The target is a catechol 2,3-dioxygenase-like lactoylglutathione lyase family enzyme.

Target sequence: MNSESSTPHVTPRLDLIGIVTSDMAASLAFYRRLGLVFEAGSEEAPHVETTLPGGLRVAFDTEDTLRSFMPGWQPPADSGRLGLAFHCGTSAGVDAVYEELVAAGYRSELKPFDAPWGQRYAVVLDPDGNGADLFA

Starting nanobody, numbered sequentially along its chain: EVQLVESGGGVVQPGGSLRLSCVASRIDYRLSLVAWYRQTPGNQRDWLATIARNGRTFYADSVKGRFTVSRDNAKNTVYLQMNSLRPEDTALYYCRDYREDYWGQGTLVTVSS

Backbone model:
């Protein structure tokens, strides 16, 4: 009696997270402040990728790029089922990153506070209204 | 003025379950980072669980595995599912939104021994 495995199981590997941006230059400026690295001139491209340590890619597509193969696409009226959280090293680091982002004109969702689960925690919105959690 | 409103409290036997709900009194206030707390007479409010708008959750060790916080952003509602209830879970349960630091009035949960 042999096993039922005529084909080995394949476990997918998370390889890329895609973000749709309404303004490439604005999005790249925001995420550079959070430590993502983009080549000079990327602001002009309809698709931009950066590779994080460990090989995971983060990609940005313009809305026009998305509509080129999904005609009629509209940005969602609400988001919040996925989010990005950025470790800022220390509590002082959370406050410093938050203050830099707000000083640059980005919207605060949540001012830094000492959360009951033991972290310093804050939330700033990217140019499209997506939350970027800051913690340590 | 915004008030948070808890509902779903009641009397339940040990081992039972309840689901609490938290909404804002004004439809134009979007819940942000919402926590559940509970309080027994003579004691400070104890933090239980928190859920961010993006669904990220945090739990106190005392309730991890028994309580689950969740949300439905389309309904602007946060929930606390409480399973395997014990007499020591009897308390007044509050929700709190950290963004503007609004609280509710509380909903009473009684677990009869």
């Amino acid at each position: 009696m042999n096993s039922e495995s005529s084909t080995p199981h394949v476990t997918p590997r998370l390889d890329l997270i895609g973000i749709v941006t309404s303004d490439m230059a604005a999005s790249l400026a925001f995420y550079r402040r959070l430590g993502l690295v983009f080549e000079a001139g990327s602001e002009e491209a309809p698709h931009v990728e950066t590779t994080l340590p460990g090989g995971l890619r983060v990609a940005f597509d313009t809305e026009d790029t998305l509509r080129s193969f999904m005609p009629g696409w509209q940005p969602p009226a609400d988001s919040g089922r996925l989010g990005l959280a950025f470790h800022c090293g220390t509590s002082a680091g959370v406050d410093a990153v938050y203050e830099e982002l707000v000083a640059a004109g980005y919207r605060s969702e949540l001012k830094p506070f000492d959360a009951p689960w033991g972290q310093r925690y804050a939330v700033v919105l990217d140019p499209d209204g997506n939350g970027a959690d800051l913690f340590a | 003025e915004v008030q948070l409103v808890e509902s779903g409290g009641g009397v339940v036997q040990p081992g039972g379950s309840l689901r609490l709900s938290c909404v804002a009194s004004r439809i134009d206030y979007r819940l942000s980072l919402v926590a559940w707390y509970r309080q027994t007479p003579g004691n400070q409010r104890d933090w239980l669980a928190t859920i961010a708008r993006n669904g990220r959750t945090f739990y106190a060790d005392s309730v991890k595995g028994r309580f689950t916080v969740s949300r439905d952003n389309a309904k602007n509602t946060v929930y606390l599912q409480m399973n395997s209830l014990r007499p020591e879970d009897t308390a007044l349960y509050y929700c709190r939104d950290y963004r503007e630091d609004y609280w509710g009035q509380g909903t009473l949960v009684t677990v009869s021994s």

All structures and outcomes here are computed predictions, untested by experiment.

## Variant 1: Two loops at once

Q: What do L33G in the binder's CDR1 loop and N54Y and F58P in CDR2 do?

A: The variant ranks lower than the starting design, which remains the reference, our best so far. Neither has a reliable placement on the target, so contacts cannot explain the difference.

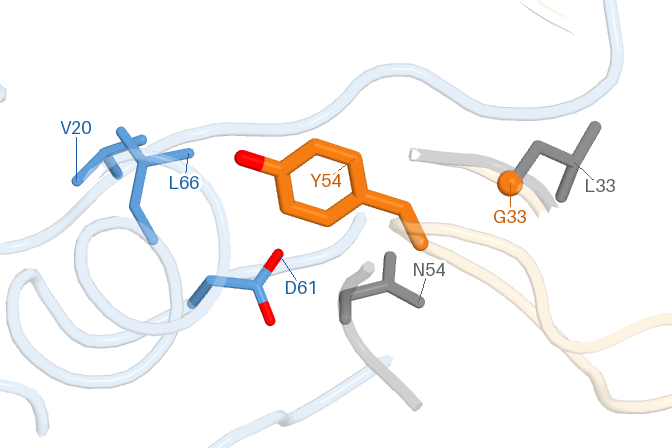
N54Y and L33G with target V20, D61 and L66, the old binder overlaid on the new pose (old side chains gray, new orange, target blue). These views use one predicted model apiece and draw its polar contacts as dashes; the discussion ignores those that don't recur across predictions.

## Variant 2: Moving a charge

Q: What about S32K in CDR1 with R56L and F58I in CDR2?

A: The combination is predicted to be harmful. There is still no trustworthy interface to interpret.

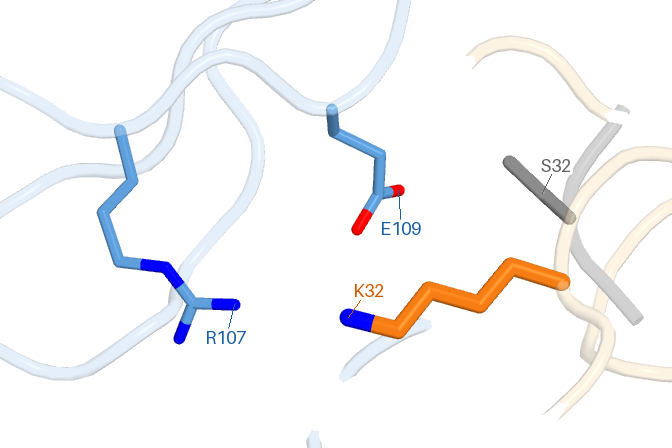
S32K with target R107 and E109.

## Variant 3: Tyrosine at 56

Q: How does R56Y fare alone?

A: It ranks lower. Trading this CDR2 charge for an aromatic ring leaves the binding mode unresolved.

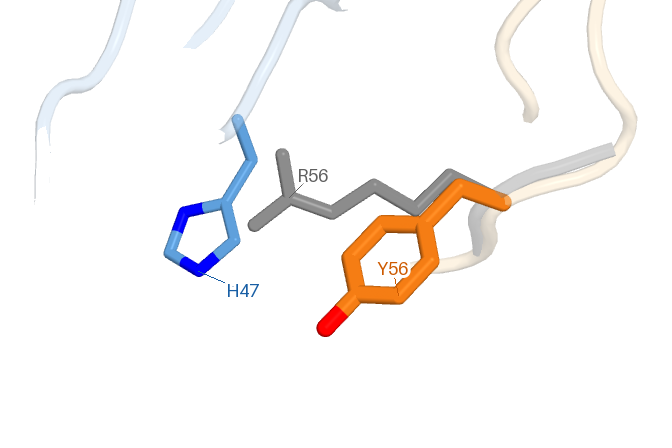
R56Y with target H47, the old binder overlaid on the new pose.

## Variant 4: Tyrosine at 53

Q: And the same swap nearby, R53Y?

A: This too is predicted to bind worse, with no dependable contacts to say why.

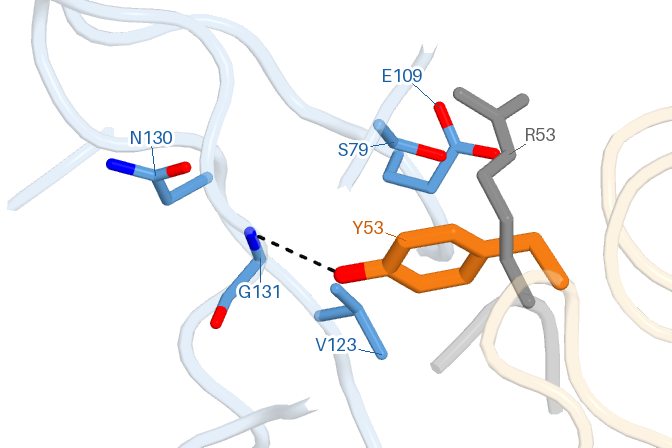
R53Y with target S79, E109 and V123.

## Variant 5: Tyrosine at 33

Q: What does L33Y do in CDR1?

A: It is predicted to be highly advantageous and becomes the reference. The previously unplaced binder now docks convincingly, with Y33 against target L110 and V123. A broad ring probably covers this hydrophobic patch better than leucine can.

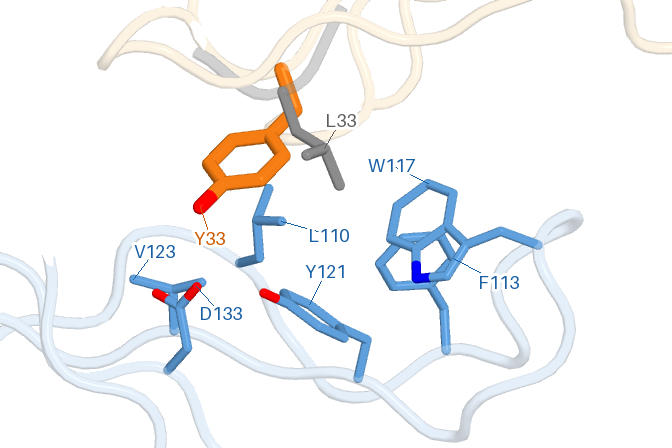
L33Y with target L110, V123 and D133.

## Variant 6: Aspartate and lysine

Q: What follows from N54D in CDR2 and R99K in CDR3?

A: The pair ranks lower. Binder N54 only brushes the target loop from G80 to G83, whereas D54 rests against G80. K99 keeps arginine's packing against target E109 and adds a salt bridge to it. These apparent gains do not explain the decline.

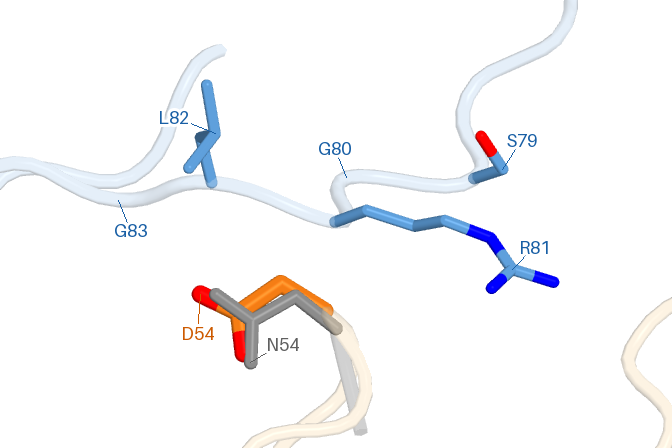
N54D with target residues S79 to G83.

## Variant 7: Flexible side chains

Q: How do N54K and F58M affect CDR2's fit?

A: They are predicted to destabilize the complex severely. In the reference, N54 skims the target loop containing R81, and F58 lies against target W117; the variant has no reliable pose. Lysine near arginine may be unfavorable, but the two changes cannot be separated.

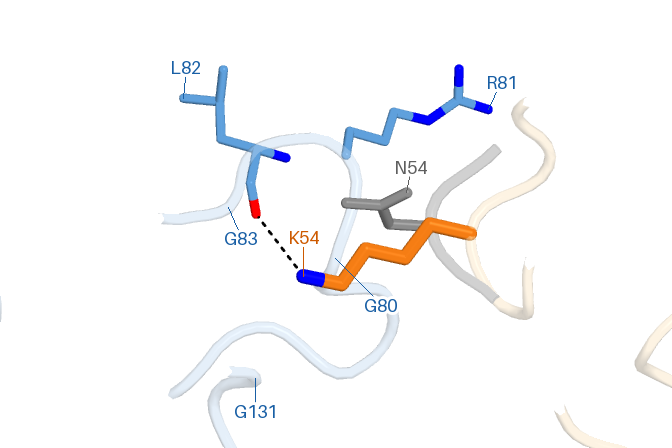
N54K with target G80 to G83 and G131.

## Variant 8: Histidines and a glycine

Q: What happens with R53H and R56H in CDR2 plus Y98G in CDR3?

A: The variant ranks far lower and can no longer be placed with confidence. In the reference, R53 forms a salt bridge with target E109, R56 hydrogen-bonds to target Y121, and Y98 contacts target F113 and W117. Histidine is shorter than arginine and mostly neutral, and glycine has no side chain, so any of the three could matter.

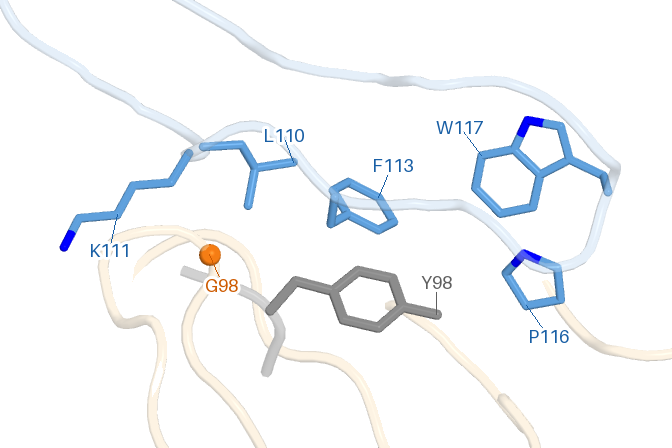
Y98G with target F113, P116 and W117.

## Variant 9: A ring and a shorter acid

Q: What is the effect of G55Y in CDR2 with E100D in CDR3?

A: It is predicted to be helpful, and both changes carry forward. G55 has no steady partner, but Y55 lies against target R81, and binder Y33 gains a hydrogen bond to target D133. Neither acid at binder position 100 makes lasting contact, so the tyrosine is the likelier contributor, though it is not tested alone.

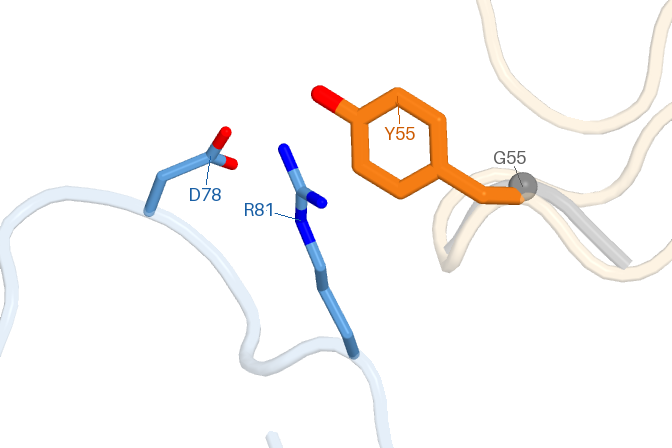
G55Y with target D78 and R81.

## Variant 10: Neighbors in CDR2

Q: Where do R53K and N54D leave the design?

A: They are predicted to be tolerated, ranking about level, and the reference stays. K53 preserves the salt bridge to target E109, suggesting either positive side chain can serve. D54 grazes the same target loop as N54. Binder R99 also gains a salt bridge to target E109, without net benefit.

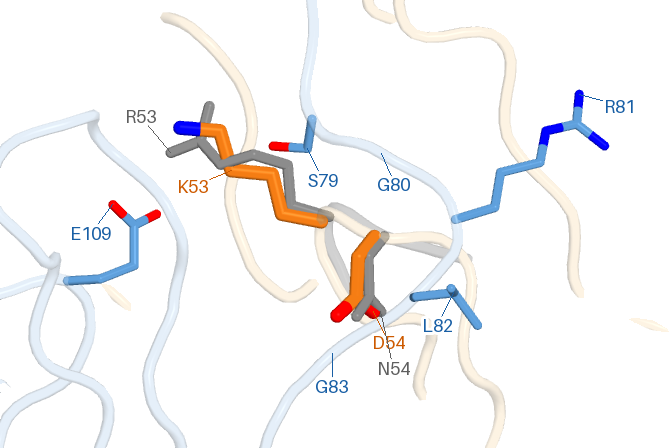
N54D and R53K with target S79 to G83 and E109.

## Variant 11: Positions 54, 55 and 98

Q: How does the binder respond to N54L and Y55R in CDR2 with Y98F in CDR3?

A: It is predicted to bind much worse. L54 presses on target G80, R81 and L82, which asparagine only skims, while R55 loses tyrosine's contact with target R81. F98 keeps target F113 and W117 and adds P116. Crowding of the loop or repulsion between arginines could be responsible.

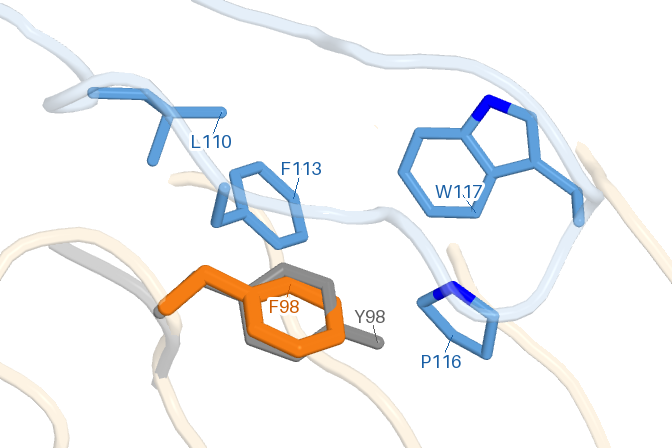
Y98F with target F113, P116 and W117.

## Variant 12: One hydroxyl

Q: What does Y98F do by itself?

A: It is predicted to be harmless, with no clear gain, so the reference is unchanged. The ring still meets target F113 and W117 and now reaches P116. The hydroxyl seems dispensable, which points to the CDR2 changes as the previous variant's problem.

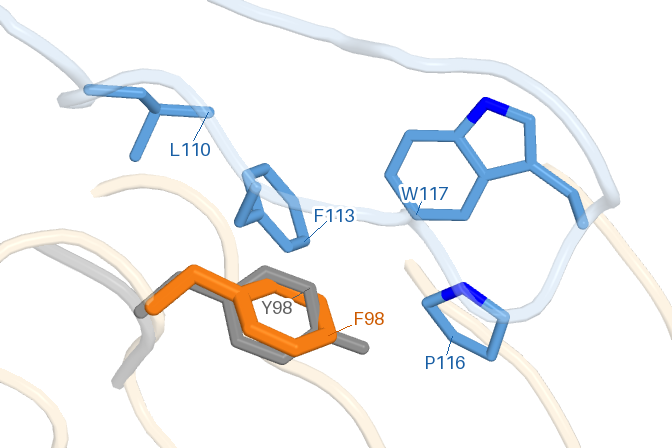
Y98F with target L110, F113, P116 and W117.

## Variant 13: Positions 54, 58 and 98

Q: What if Y98F comes with N54D and F58I in CDR2?

A: The trio is predicted to stabilize the complex and becomes the reference. F98 adds target L110 and P116 to tyrosine's contacts, I58 takes over phenylalanine's contact with target W117, and D54 extends its light touch to target S79.

Elsewhere, binder Y55 and framework N73 gain hydrogen bonds to target D78, while binder R56 trades its hydrogen bond to target Y121 for packing against G83. The interface may settle differently as a whole; no single change can take the credit.

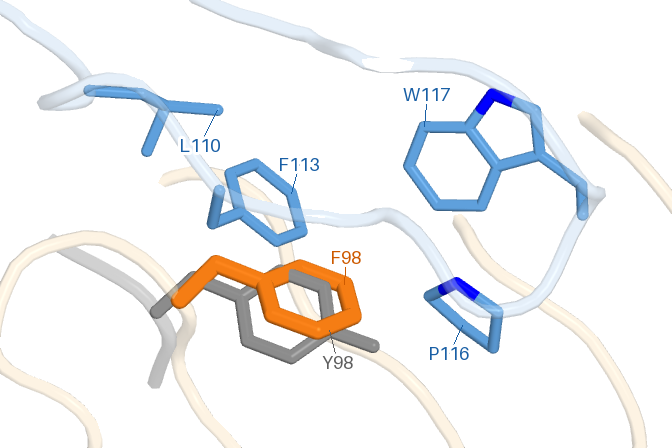
Y98F with target L110, F113, P116 and W117.

## Variant 14: Tyrosine at 54

Q: How does D54Y fare in CDR2?

A: It is predicted to be very damaging. Instead of aspartate's light loop contacts, Y54 leans on target S79 and G131 and hydrogen-bonds to the G131 backbone. Binder R56 regains its bond to target Y121 but leaves G83. Binder S32 loses its hydrogen bond to target E109, and binder N73 its packing against target D78. The bulky ring plausibly makes its contacts by displacing others.

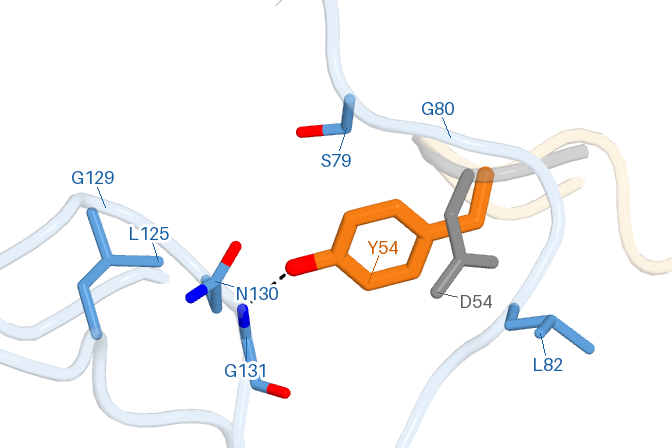
D54Y with target S79, G80 and G131.

## Variant 15: Larger side chains

Q: What comes of Y33W in CDR1 with T50Q and D54K in CDR2?

A: The variant ranks far lower, and its pose becomes uncertain. In the reference, Y33 engages target L110, V123 and D133, T50 touches target W117, and D54 skims the target loop. Larger residues may not fit these sites, though the blame cannot be apportioned.

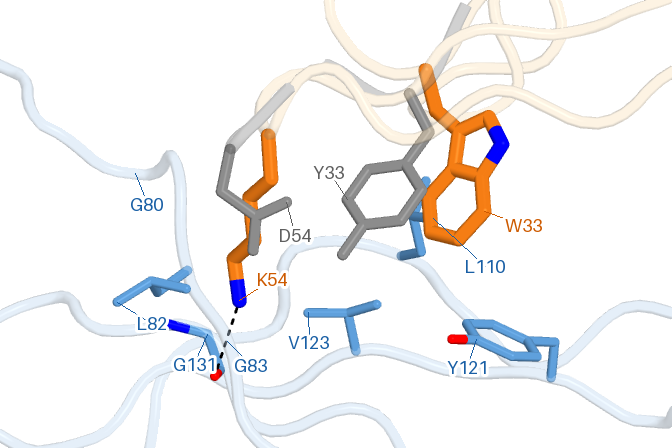
Y33W and D54K with target G80, L110 and V123.

## Variant 16: Positions 33, 53 and 55

Q: And Y33M in CDR1 with R53K and Y55G in CDR2?

A: This set is predicted to be strongly harmful, leaving no credible pose. It removes the Y33 ring and hydroxyl, along with the Y55 side chain that meets target D78 and R81. Since K53 keeps the bridge to target E109 in variant 10, the missing tyrosines are the likelier cause.

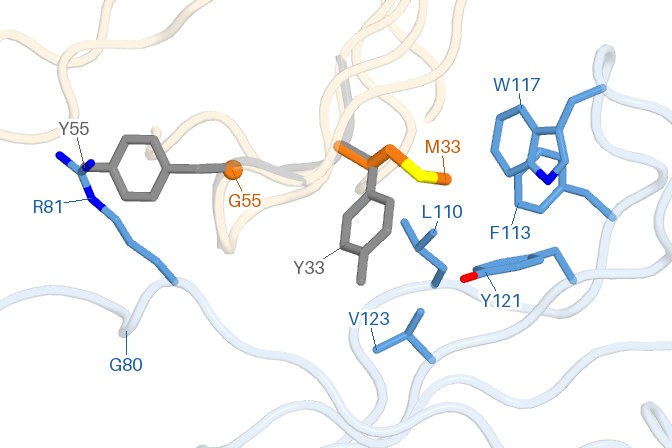
Y33M and Y55G overlaid on the earlier pose, with target R81, L110 and V123.

## Variant 17: Histidine at 33

Q: What does another ring, Y33H, do in CDR1?

A: It ranks far lower, with no dependable docking. Smaller and more polar than tyrosine, histidine probably cannot both cover target L110 and V123 and reach D133.

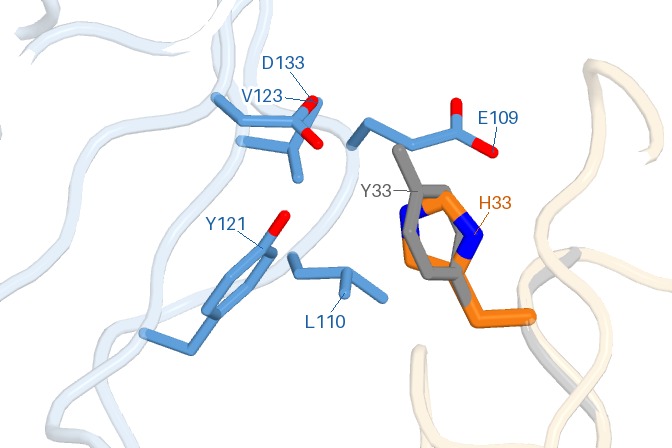
Y33H overlaid on the earlier pose, with target L110, V123 and D133.

## Variant 18: Tryptophan at 99

Q: What is the effect of R99W in CDR3?

A: The variant is predicted to bind much worse, and its placement is unresolved. R99 lies against target E109 and forms a salt bridge with it. Tryptophan lacks that charge, and its rigid bulk may also fit poorly.

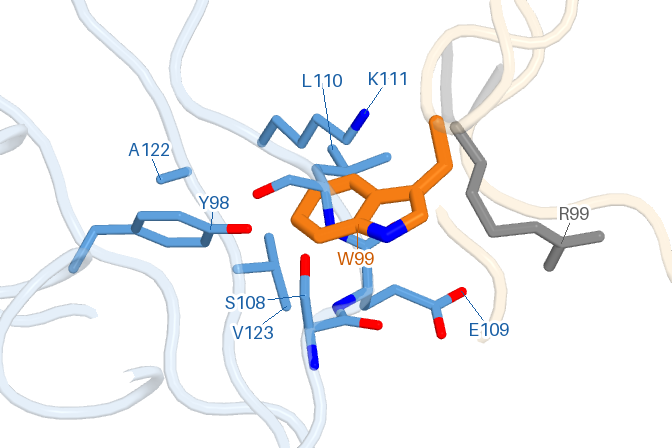
R99W overlaid on the earlier pose, with target E109, L110 and K111.

## What this target wants

The best design is variant 13, which ranks far above the start and carries L33Y, N54D, G55Y, F58I, Y98F and E100D.

Final sequence: EVQLVESGGGVVQPGGSLRLSCVASRIDYRLSYVAWYRQTPGNQRDWLATIARDYRTIYADSVKGRFTVSRDNAKNTVYLQMNSLRPEDTALYYCRDFRDDYWGQGTLVTVSS

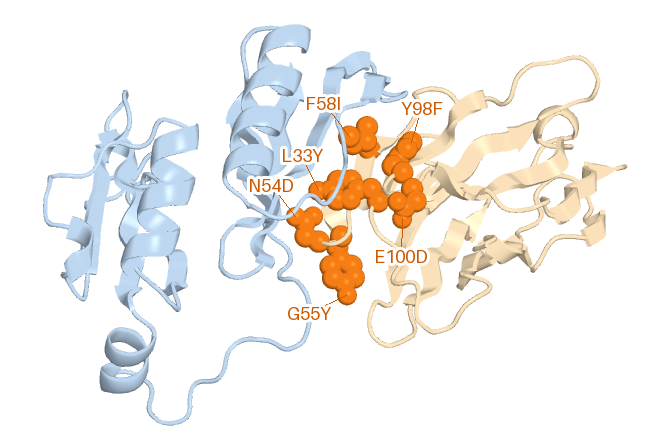
The final complex, with the target pale blue, the binder pale orange and side chains changed from the start as orange spheres.

The predictions favor a hydrophobic center with polar contacts around it. The clearest preference is tyrosine at binder position 33, whose ring covers target L110 and V123 while it hydrogen-bonds to D133. An aromatic ring at binder position 98 suits target F113 and W117, and binder W47, T50 and I58 also gather around that tryptophan.

The target's acids appear to want positive charges or hydrogen-bond donors. Target E109 pairs with binder R53, R99 and S32, target D133 forms a salt bridge with binder R56, and target D78 bonds to binder Y55 and N73. The Y55 ring also rests on target R81.

At binder position 54, the predictions favor compact aspartate or asparagine, since every variant with tyrosine, lysine or leucine there ranks lower. They also argue against replacing Y33, putting tryptophan at 99, or assuming that an added contact makes a better design.